A valine on one of the target's helices lay at the heart of this site, within reach of side chains from neighbouring helices of the binder. The target was the NADH-FMN oxidoreductase RutF, a flavin reductase of the DIM6/NTAB family from Actinomycetes, and the binder was a 77-residue miniprotein. All structures and effects on binding described here came from computation rather than measurement.

Target sequence: MGVDLRVAMRNFATGVCVMSTKVDGPDGPEHDAVTVNSLTSLSLDPPLVSVCLRRDSVFLADLLVSGSWAVSILDIGASDVARAFATKREHRRAALATVSAVPGEHTGALVLDGPSWLECGLRQVVEVGDHTLLIGDVLATGSQDRRPPLVFLHGEYHAVGAGGANRHDREVRTR

Starting binder: MVEKKLKELLSAFPEFEFDEREKRAIRMALEFYANSDDDEELEEAEEYLDKIAFRLENEKGLSKEEFRKEFKELFEN

In silico complex, binder last:
């Protein structure tokens, strides 16, 4: 019998972000955005991140043309935003028309409201099974401290407690 | 096979060099065309091809009309 990776990974808490791109076409620029929980910090010098997307993702297709993207890390108030961008392309485009977002200075990709954001240039594309791993150069960052992040755990969105991080970190680390 | 079509397409433009991002984008366009099951899916594949052709023309001067023609010929025979 095979492995059931999805079930096992449901116990691994992740942050949640929206990945966005702007692609220029003959009829003008087009924007798309998708919710992901696979953002990983790879290197500080040079500053590199990775994300994984399904091999057949239409968002990946646009990103391969544009060569750049933005990442908006979401806070606890953004669970509806996260759900909206975890849908089919037509629903994602409708959701983009309704959210507060500004184009990033380096990429033009829309940056949504949240505690932190990145702008990335495509550095490397690696095929990994049924997904594609994208490695990005981090071109710019921004952050707003003290916003509680959105967490994905057990197939649902959760909040981390509003109390101080030291209280929660000490209990976890001392056990 | 998509890899054969990719090599064939790129060989039609020997004066141009294509980087890994461009090749991956073109490969994905070929996959969309090869896997289209109805007119709606084909139309979406056409829109993606147009984005690629637009970028190639703007970035390196490759005629988008010639690129689209050579691309589509891969599926006509």
């Amino acid at each position: 019998m095979g492995v059931d990776l999805r079930v096992a990974m449901r116990n691994f808490a992740t942050g949640v972000c929206v990945m966005s791109t702007k692609v220029d076409g003959p009829d003008g620029p087009e924007h798309d955005a998708v919710t992901v929980n696979s953002l990983t910090s790879l290197s500080l010098d040079p500053p590199l991140v990775s994300v994984c997307l399904r091999r057949d993702s239409v968002f990946l297709a646009d990103l391969l043309v544009s060569g750049s993207w933005a990442v908006s890390i979401l806070d606890i108030g953004a669970s509806d935003v996260a759900r909206a961008f975890a849908t089919k392309r037509e629903h994602r485009r409708a959701a983009l028309a309704t959210v507060s977002a500004v184009p990033g200075e380096h990429t033009g990709a829309l940056v949504l409201d949240g505690p932190s954001w990145l702008e990335c240039g495509l550095r490397q594309v690696v095929e990994v099974g049924d997904h594609t791993l994208l490695i990005g150069d981090v071109l710019a960052t921004g952050s707003q401290d003290r916003r509680p992040p959105l967490v994905f755990l057990h197939g649902e969105y959760h909040a981390v407690g509003a109390g101080g991080a030291n209280r929660h970190d000490r209990e976890v680390r001392t056990r | 096979m998509v890899e054969k079509k990719l090599k064939e397409l790129l060989s039609a433009f020997p004066e141009f060099e294509f980087d890994e991002r461009e090749k991956r984008a073109i490969r994905m366009a070929l996959e969309f065309y090869a896997n289209s099951d109805d007119d709606e899916e084909l139309e979406e594949a056409e829109e993606y091809l147009d984005k690629i052709a637009f970028r190639l023309e703007n970035e390196k001067g490759l005629s988008k009309e010639e690129f689209r023609k050579e691309f589509k010929e891969l599926f006509e025979n």

That valine, the target's Val65, formed a hydrophobic patch with Leu60, Ala61 and Leu64. Nearby lay a loop carrying Pro26 and a charged cluster of Glu30, Asp62, Arg89, Glu90 and Arg93. The binder faced the site with its second and third helices. Each step changed the best binder so far, called the reference, which at first was the starting design.

## Step 1: Arg21 and Ala25

Changing arginine 21 to glutamate and alanine 25 to tyrosine had a strongly negative predicted effect. Arg21 had hydrogen-bonded to the target's backbone at Leu64 and Val65 and rested on Leu64 and Leu122, while Ala25 only grazed Leu64. The variant could not be placed reliably, leaving the cause uncertain.

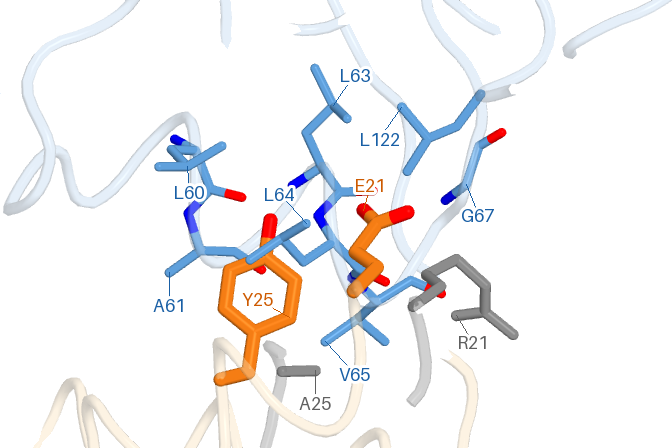
Arginine 21 to glutamate and alanine 25 to tyrosine, overlaid on the reference pose near Leu64, Val65 and Leu122, with old side chains gray, new ones orange and target residues blue. These views use one predicted model apiece and draw its polar contacts as dashes; the text follows the consensus of the predictions, so the two can differ.

## Step 2: Tyr48 and Phe54

With tyrosine 48 changed to tryptophan and phenylalanine 54 to leucine, the binder was predicted to bind much more weakly. Trp48 kept the target's Ala61 and reached Val58, but lost Val65 and the hydrogen bond to Ala61's backbone. Leu54 still met the target's Asp24 and Gly25 but missed Pro26. Either loss of packing could have mattered.

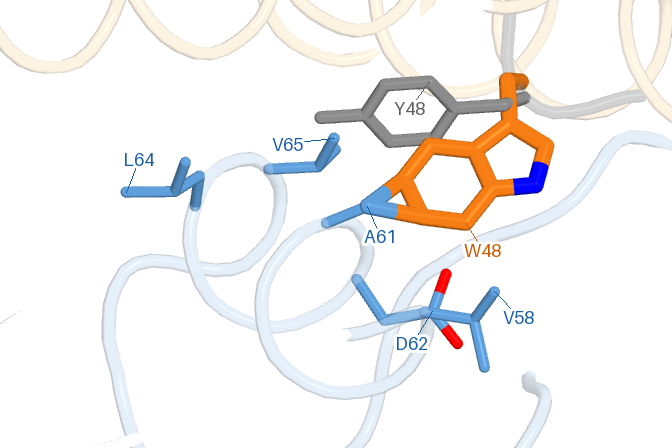
Tyrosine 48 to tryptophan, beside the target's Val58, Ala61 and Val65.

## Step 3: Lys51 and Ile52

Taking lysine 51 to glutamate and isoleucine 52 to leucine left the design far behind in the prediction. Lys51 had formed salt bridges with the target's Glu30 and Asp62, whereas Ile52 merely brushed Val65. Repulsion between acids was a plausible cause, though no dependable pose emerged to support it.

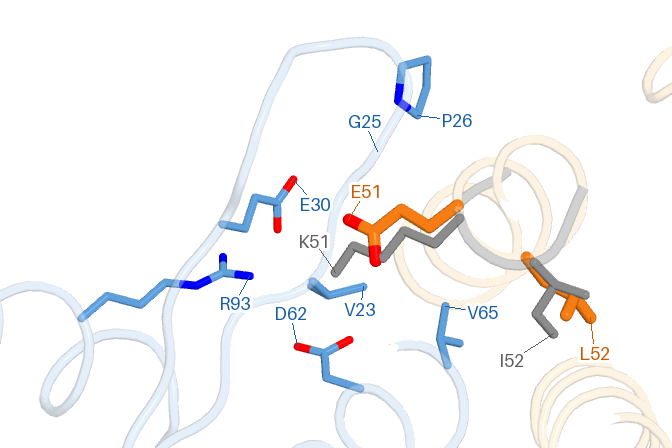
Lysine 51 to glutamate and isoleucine 52 to leucine, laid onto the reference pose near the target's Glu30, Asp62 and Val65.

## Step 4: Arg21 and Phe54

The changes of arginine 21 to serine and phenylalanine 54 to tyrosine made binding far less likely, by the model. Serine lacked arginine's reach toward the target's backbone, and tyrosine added a hydroxyl to the ring that had lain against its Pro26 loop. With the pose uncertain, neither could be singled out.

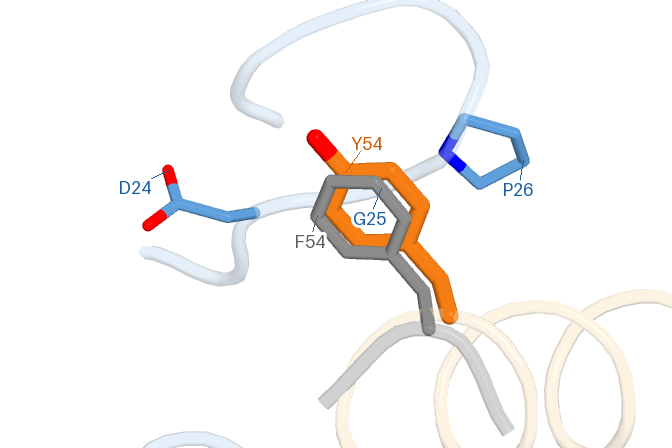
Phenylalanine 54 to tyrosine, by the target's Asp24, Gly25 and Pro26.

## Step 5: Arg21 and Phe54 again

Changing arginine 21 to tyrosine and phenylalanine 54 to threonine was predicted to diminish binding sharply. Again the model settled on no clear arrangement. Short, polar threonine would probably have covered the target's loop less well than the flat phenyl ring.

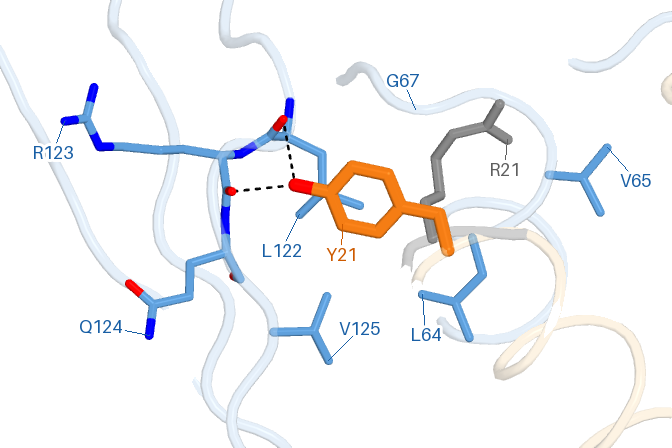
Arginine 21 to tyrosine, near the target's Leu64, Val65 and Leu122.

## Step 6: Ala25 and Lys51

For alanine 25 to leucine with lysine 51 to arginine, the predicted effect was heavily negative. Leucine added bulk near the target's Leu64, and arginine kept the positive charge that had paired with Glu30 and Asp62. No trustworthy pose was available to explain the drop.

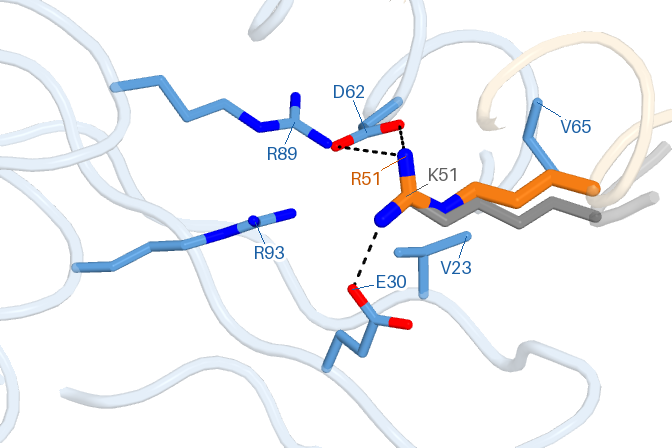
Lysine 51 to arginine, among the target's Glu30, Asp62, Arg89 and Arg93.

## Step 7: Met28 and Phe32

A variant changing methionine 28 to aspartate and phenylalanine 32 to leucine came out far behind in the prediction. Met28 had lain across the target's Asp56, Leu60 and Ala61, and Phe32 against Ala61. An acid beside Asp56 and hydrophobic surface may have been costly, but the variant's placement was unresolved.

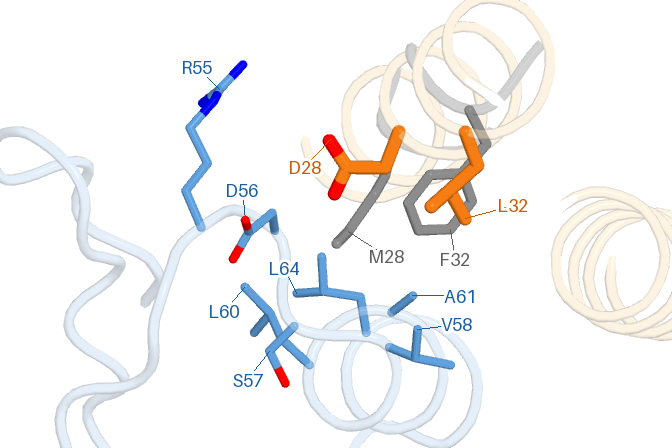
Methionine 28 to aspartate and phenylalanine 32 to leucine, facing the target's Asp56, Leu60 and Ala61.

## Step 8: Ala25 and Lys51 again

Alanine 25 to serine, paired with lysine 51 to arginine, was predicted to weaken binding greatly. Ser25 only skimmed the target's Leu64 and Val65. Arg51 kept lysine's salt bridges, and likewise sat near the target's Arg89 and Arg93. Small gains and losses elsewhere did not explain the result. Arg51 was shared with step 6, which made it a suspect, though it was never tested alone.

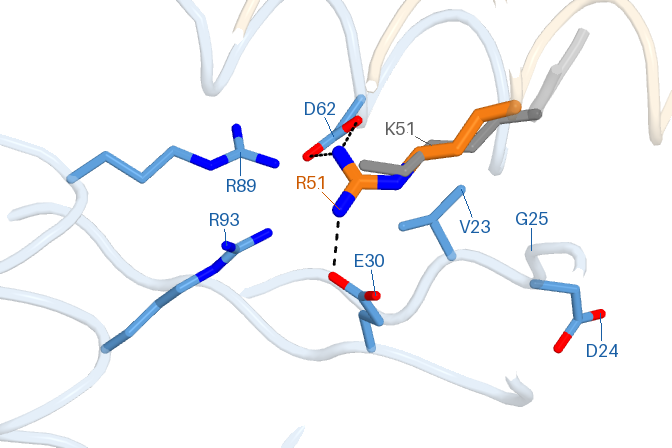
Lysine 51 to arginine, with the target's Val23, Glu30, Asp62, Arg89 and Arg93.

## Step 9: Met28 and Arg55

Changing methionine 28 to serine and arginine 55 to tryptophan left predicted binding about the same, and the reference stayed. Ser28 gave up most of methionine's packing. Trp55 still rested on the target's Val65 but lost the backbone hydrogen bonds to Val65 and Ser66. Perhaps those contacts were dispensable, or the binder's Phe32 compensated by reaching the target's Val58.

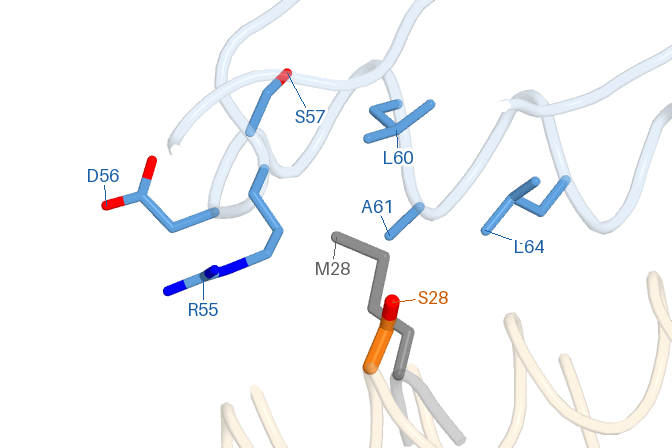
Methionine 28 to serine, near the target's Asp56, Leu60, Ala61 and Leu64.

## Step 10: Arg21 and Ala25

Together, arginine 21 to glutamine and alanine 25 to isoleucine were predicted to boost binding, and this variant became the reference. Gln21 made no lasting contact, so arginine's hydrogen bonds were not indispensable. Ile25 sat against the target's Leu64 and Val65, where alanine had scarcely reached, and the binder's Phe32 gained Val58. Better hydrophobic coverage was the likely reason, although neither change was isolated.

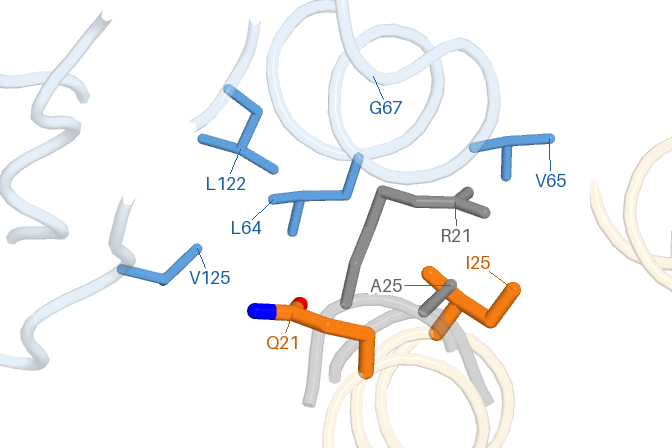
Arginine 21 to glutamine and alanine 25 to isoleucine, beside the target's Leu64, Val65 and Leu122.

## Step 11: Glu44 and Phe54

After changing glutamate 44 to aspartate and phenylalanine 54 to tryptophan, the binder was less likely to bind, by the model. The shorter Asp44 lost the salt bridge to the target's Arg89. Trp54 kept the loop contacts, but the binder's Asp50 slipped off the target's Pro26, and its Arg55 loosened from Leu64 and Val65. The larger ring may have unsettled its neighbours.

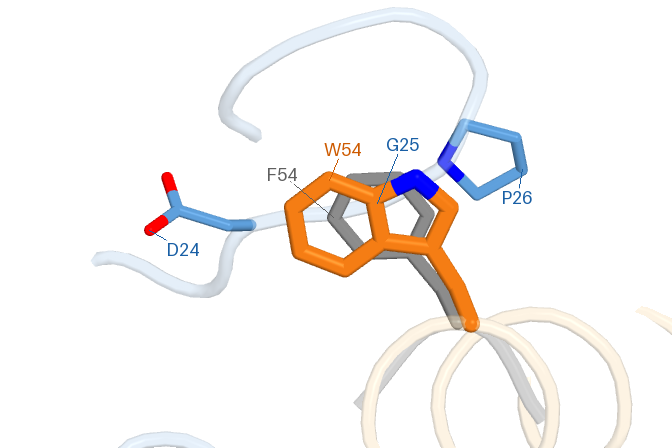
Phenylalanine 54 to tryptophan, against the target's Asp24, Gly25 and Pro26.

## Step 12: Glu40 and Glu44

Changing glutamate 40 to phenylalanine and glutamate 44 to serine had a large negative predicted effect. Neither new side chain held onto the target. An unfavorable approach to its Glu90 disappeared, but so did the salt bridge to Arg89. The binder's Glu47 also lost its bridge to Arg93, and Phe32 left Val58. With step 11, this suggested that pairing with Arg89 mattered.

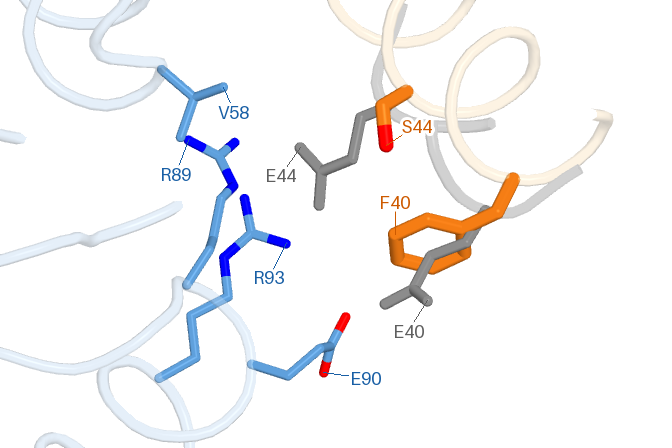
Glutamate 40 to phenylalanine and glutamate 44 to serine, near the target's Arg89, Glu90 and Arg93.

## Step 13: Leu30 and Ser36

With leucine 30 changed to phenylalanine and serine 36 to alanine, the design came out ahead in the prediction and was carried forward. Neither position, in the second helix or the following loop, touched the target steadily before or after. The binder's Glu47 lost both a repulsion from the target's Glu30 and its salt bridge with Arg93. These contacts did not explain the gain, which may have arisen within the binder's fold.

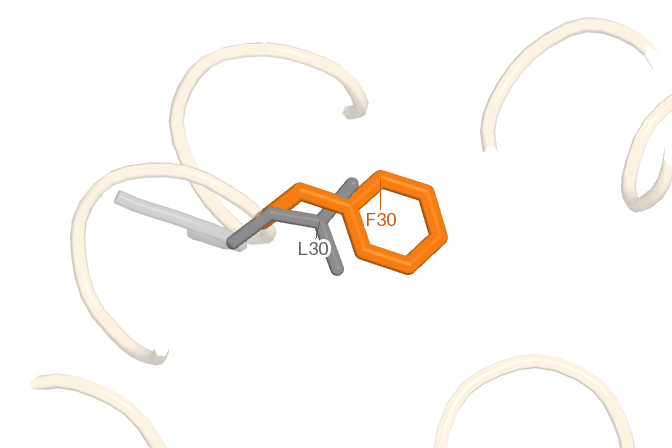
Leucine 30 to phenylalanine, with no target residue close enough to be drawn.

## Step 14: Ile25 and Asp50

The binder with isoleucine 25 changed to phenylalanine and aspartate 50 to glutamate was predicted to bind far more weakly. Phe25 still met the target's Leu64 and Val65, but Glu50 largely withdrew from Pro26. The binder's Arg24 traded packing on Leu64 for a backbone hydrogen bond to Val125, and Lys51 fitted less closely against Asp62. The ring may have been too bulky, as tyrosine perhaps was in step 1.

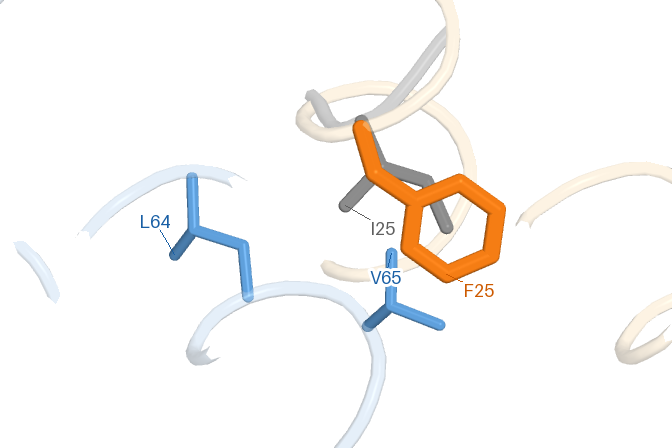
Isoleucine 25 to phenylalanine, against the target's Leu64 and Val65.

## Step 15: Glu47 and Tyr48

The predicted effect of glutamate 47 to aspartate with tyrosine 48 to phenylalanine was positive, and both entered the reference. Asp47 gave up a marginal touch on the target's Arg93. Phe48 kept the packing on Ala61 and Val65 without tyrosine's hydrogen bond. A plain ring may have suited this hydrophobic spot, though the credit could not be divided.

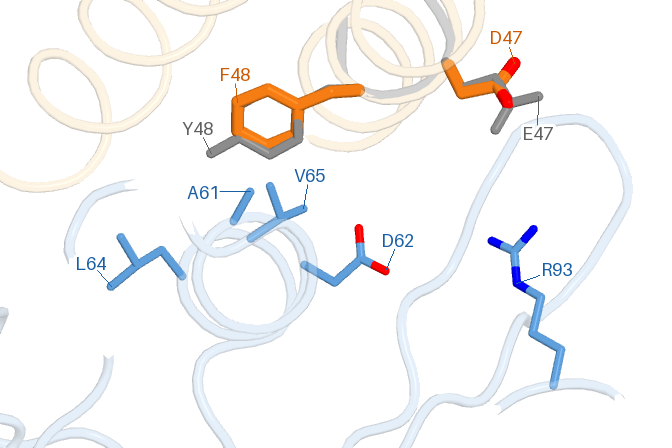
Glutamate 47 to aspartate and tyrosine 48 to phenylalanine, near the target's Ala61, Val65 and Arg93.

## Step 16: Ala34 and Asp47

Changing alanine 34 to glutamate and aspartate 47 to arginine made little difference to predicted binding, so neither was kept. Position 34 stayed clear of the target. Arg47 brought a like charge near the target's Arg93 at no evident net cost.

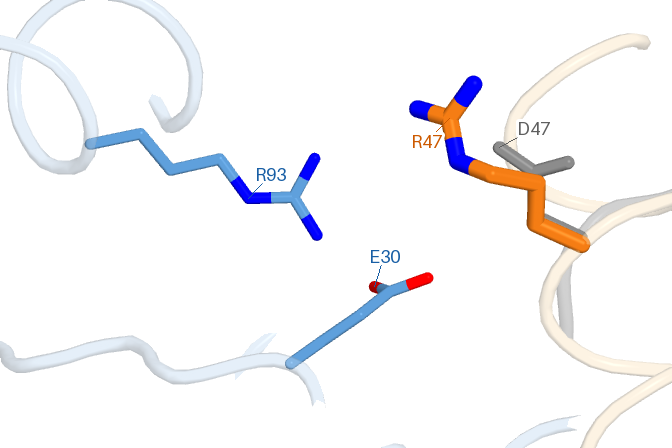
Aspartate 47 to arginine, near the target's Glu30 and Arg93.

## What the predictions favored

The best design came from step 15. It carried Gln21, Ile25, Phe30, Ala36, Asp47 and Phe48, had a confidently modelled interface, and was predicted to bind much more tightly than the start.

Final binder: MVEKKLKELLSAFPEFEFDEQEKRIIRMAFEFYANADDDEELEEAEDFLDKIAFRLENEKGLSKEEFRKEFKELFEN

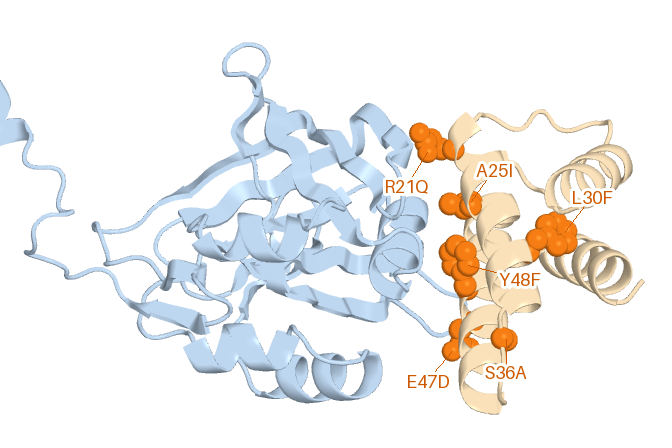
The final complex, with the target pale blue, the binder pale orange and side chains that differ from the start as orange spheres.

The predictions favored close hydrophobic cover of the target's helix: a branched aliphatic Ile25 on Leu64 and Val65, a phenyl ring at binder position 48 on Ala61 and Val65, and Phe32 on Val58 and Ala61. Phe54 and Asp50 covered the target's Pro26 loop. Around this core, the binder's Lys51 paired with Glu30 and Asp62, Glu44 with Arg89, and the untested Arg24 with Glu127. Met28 and Arg55 also lined the interface, but could be replaced together at little predicted cost.

Because changes came in pairs, the cautions remained inferences. The predictions argued against aromatic rings at binder position 25, tryptophan at 48, an acid at 28, shorter side chains at 44, and replacing Lys51 or Phe54.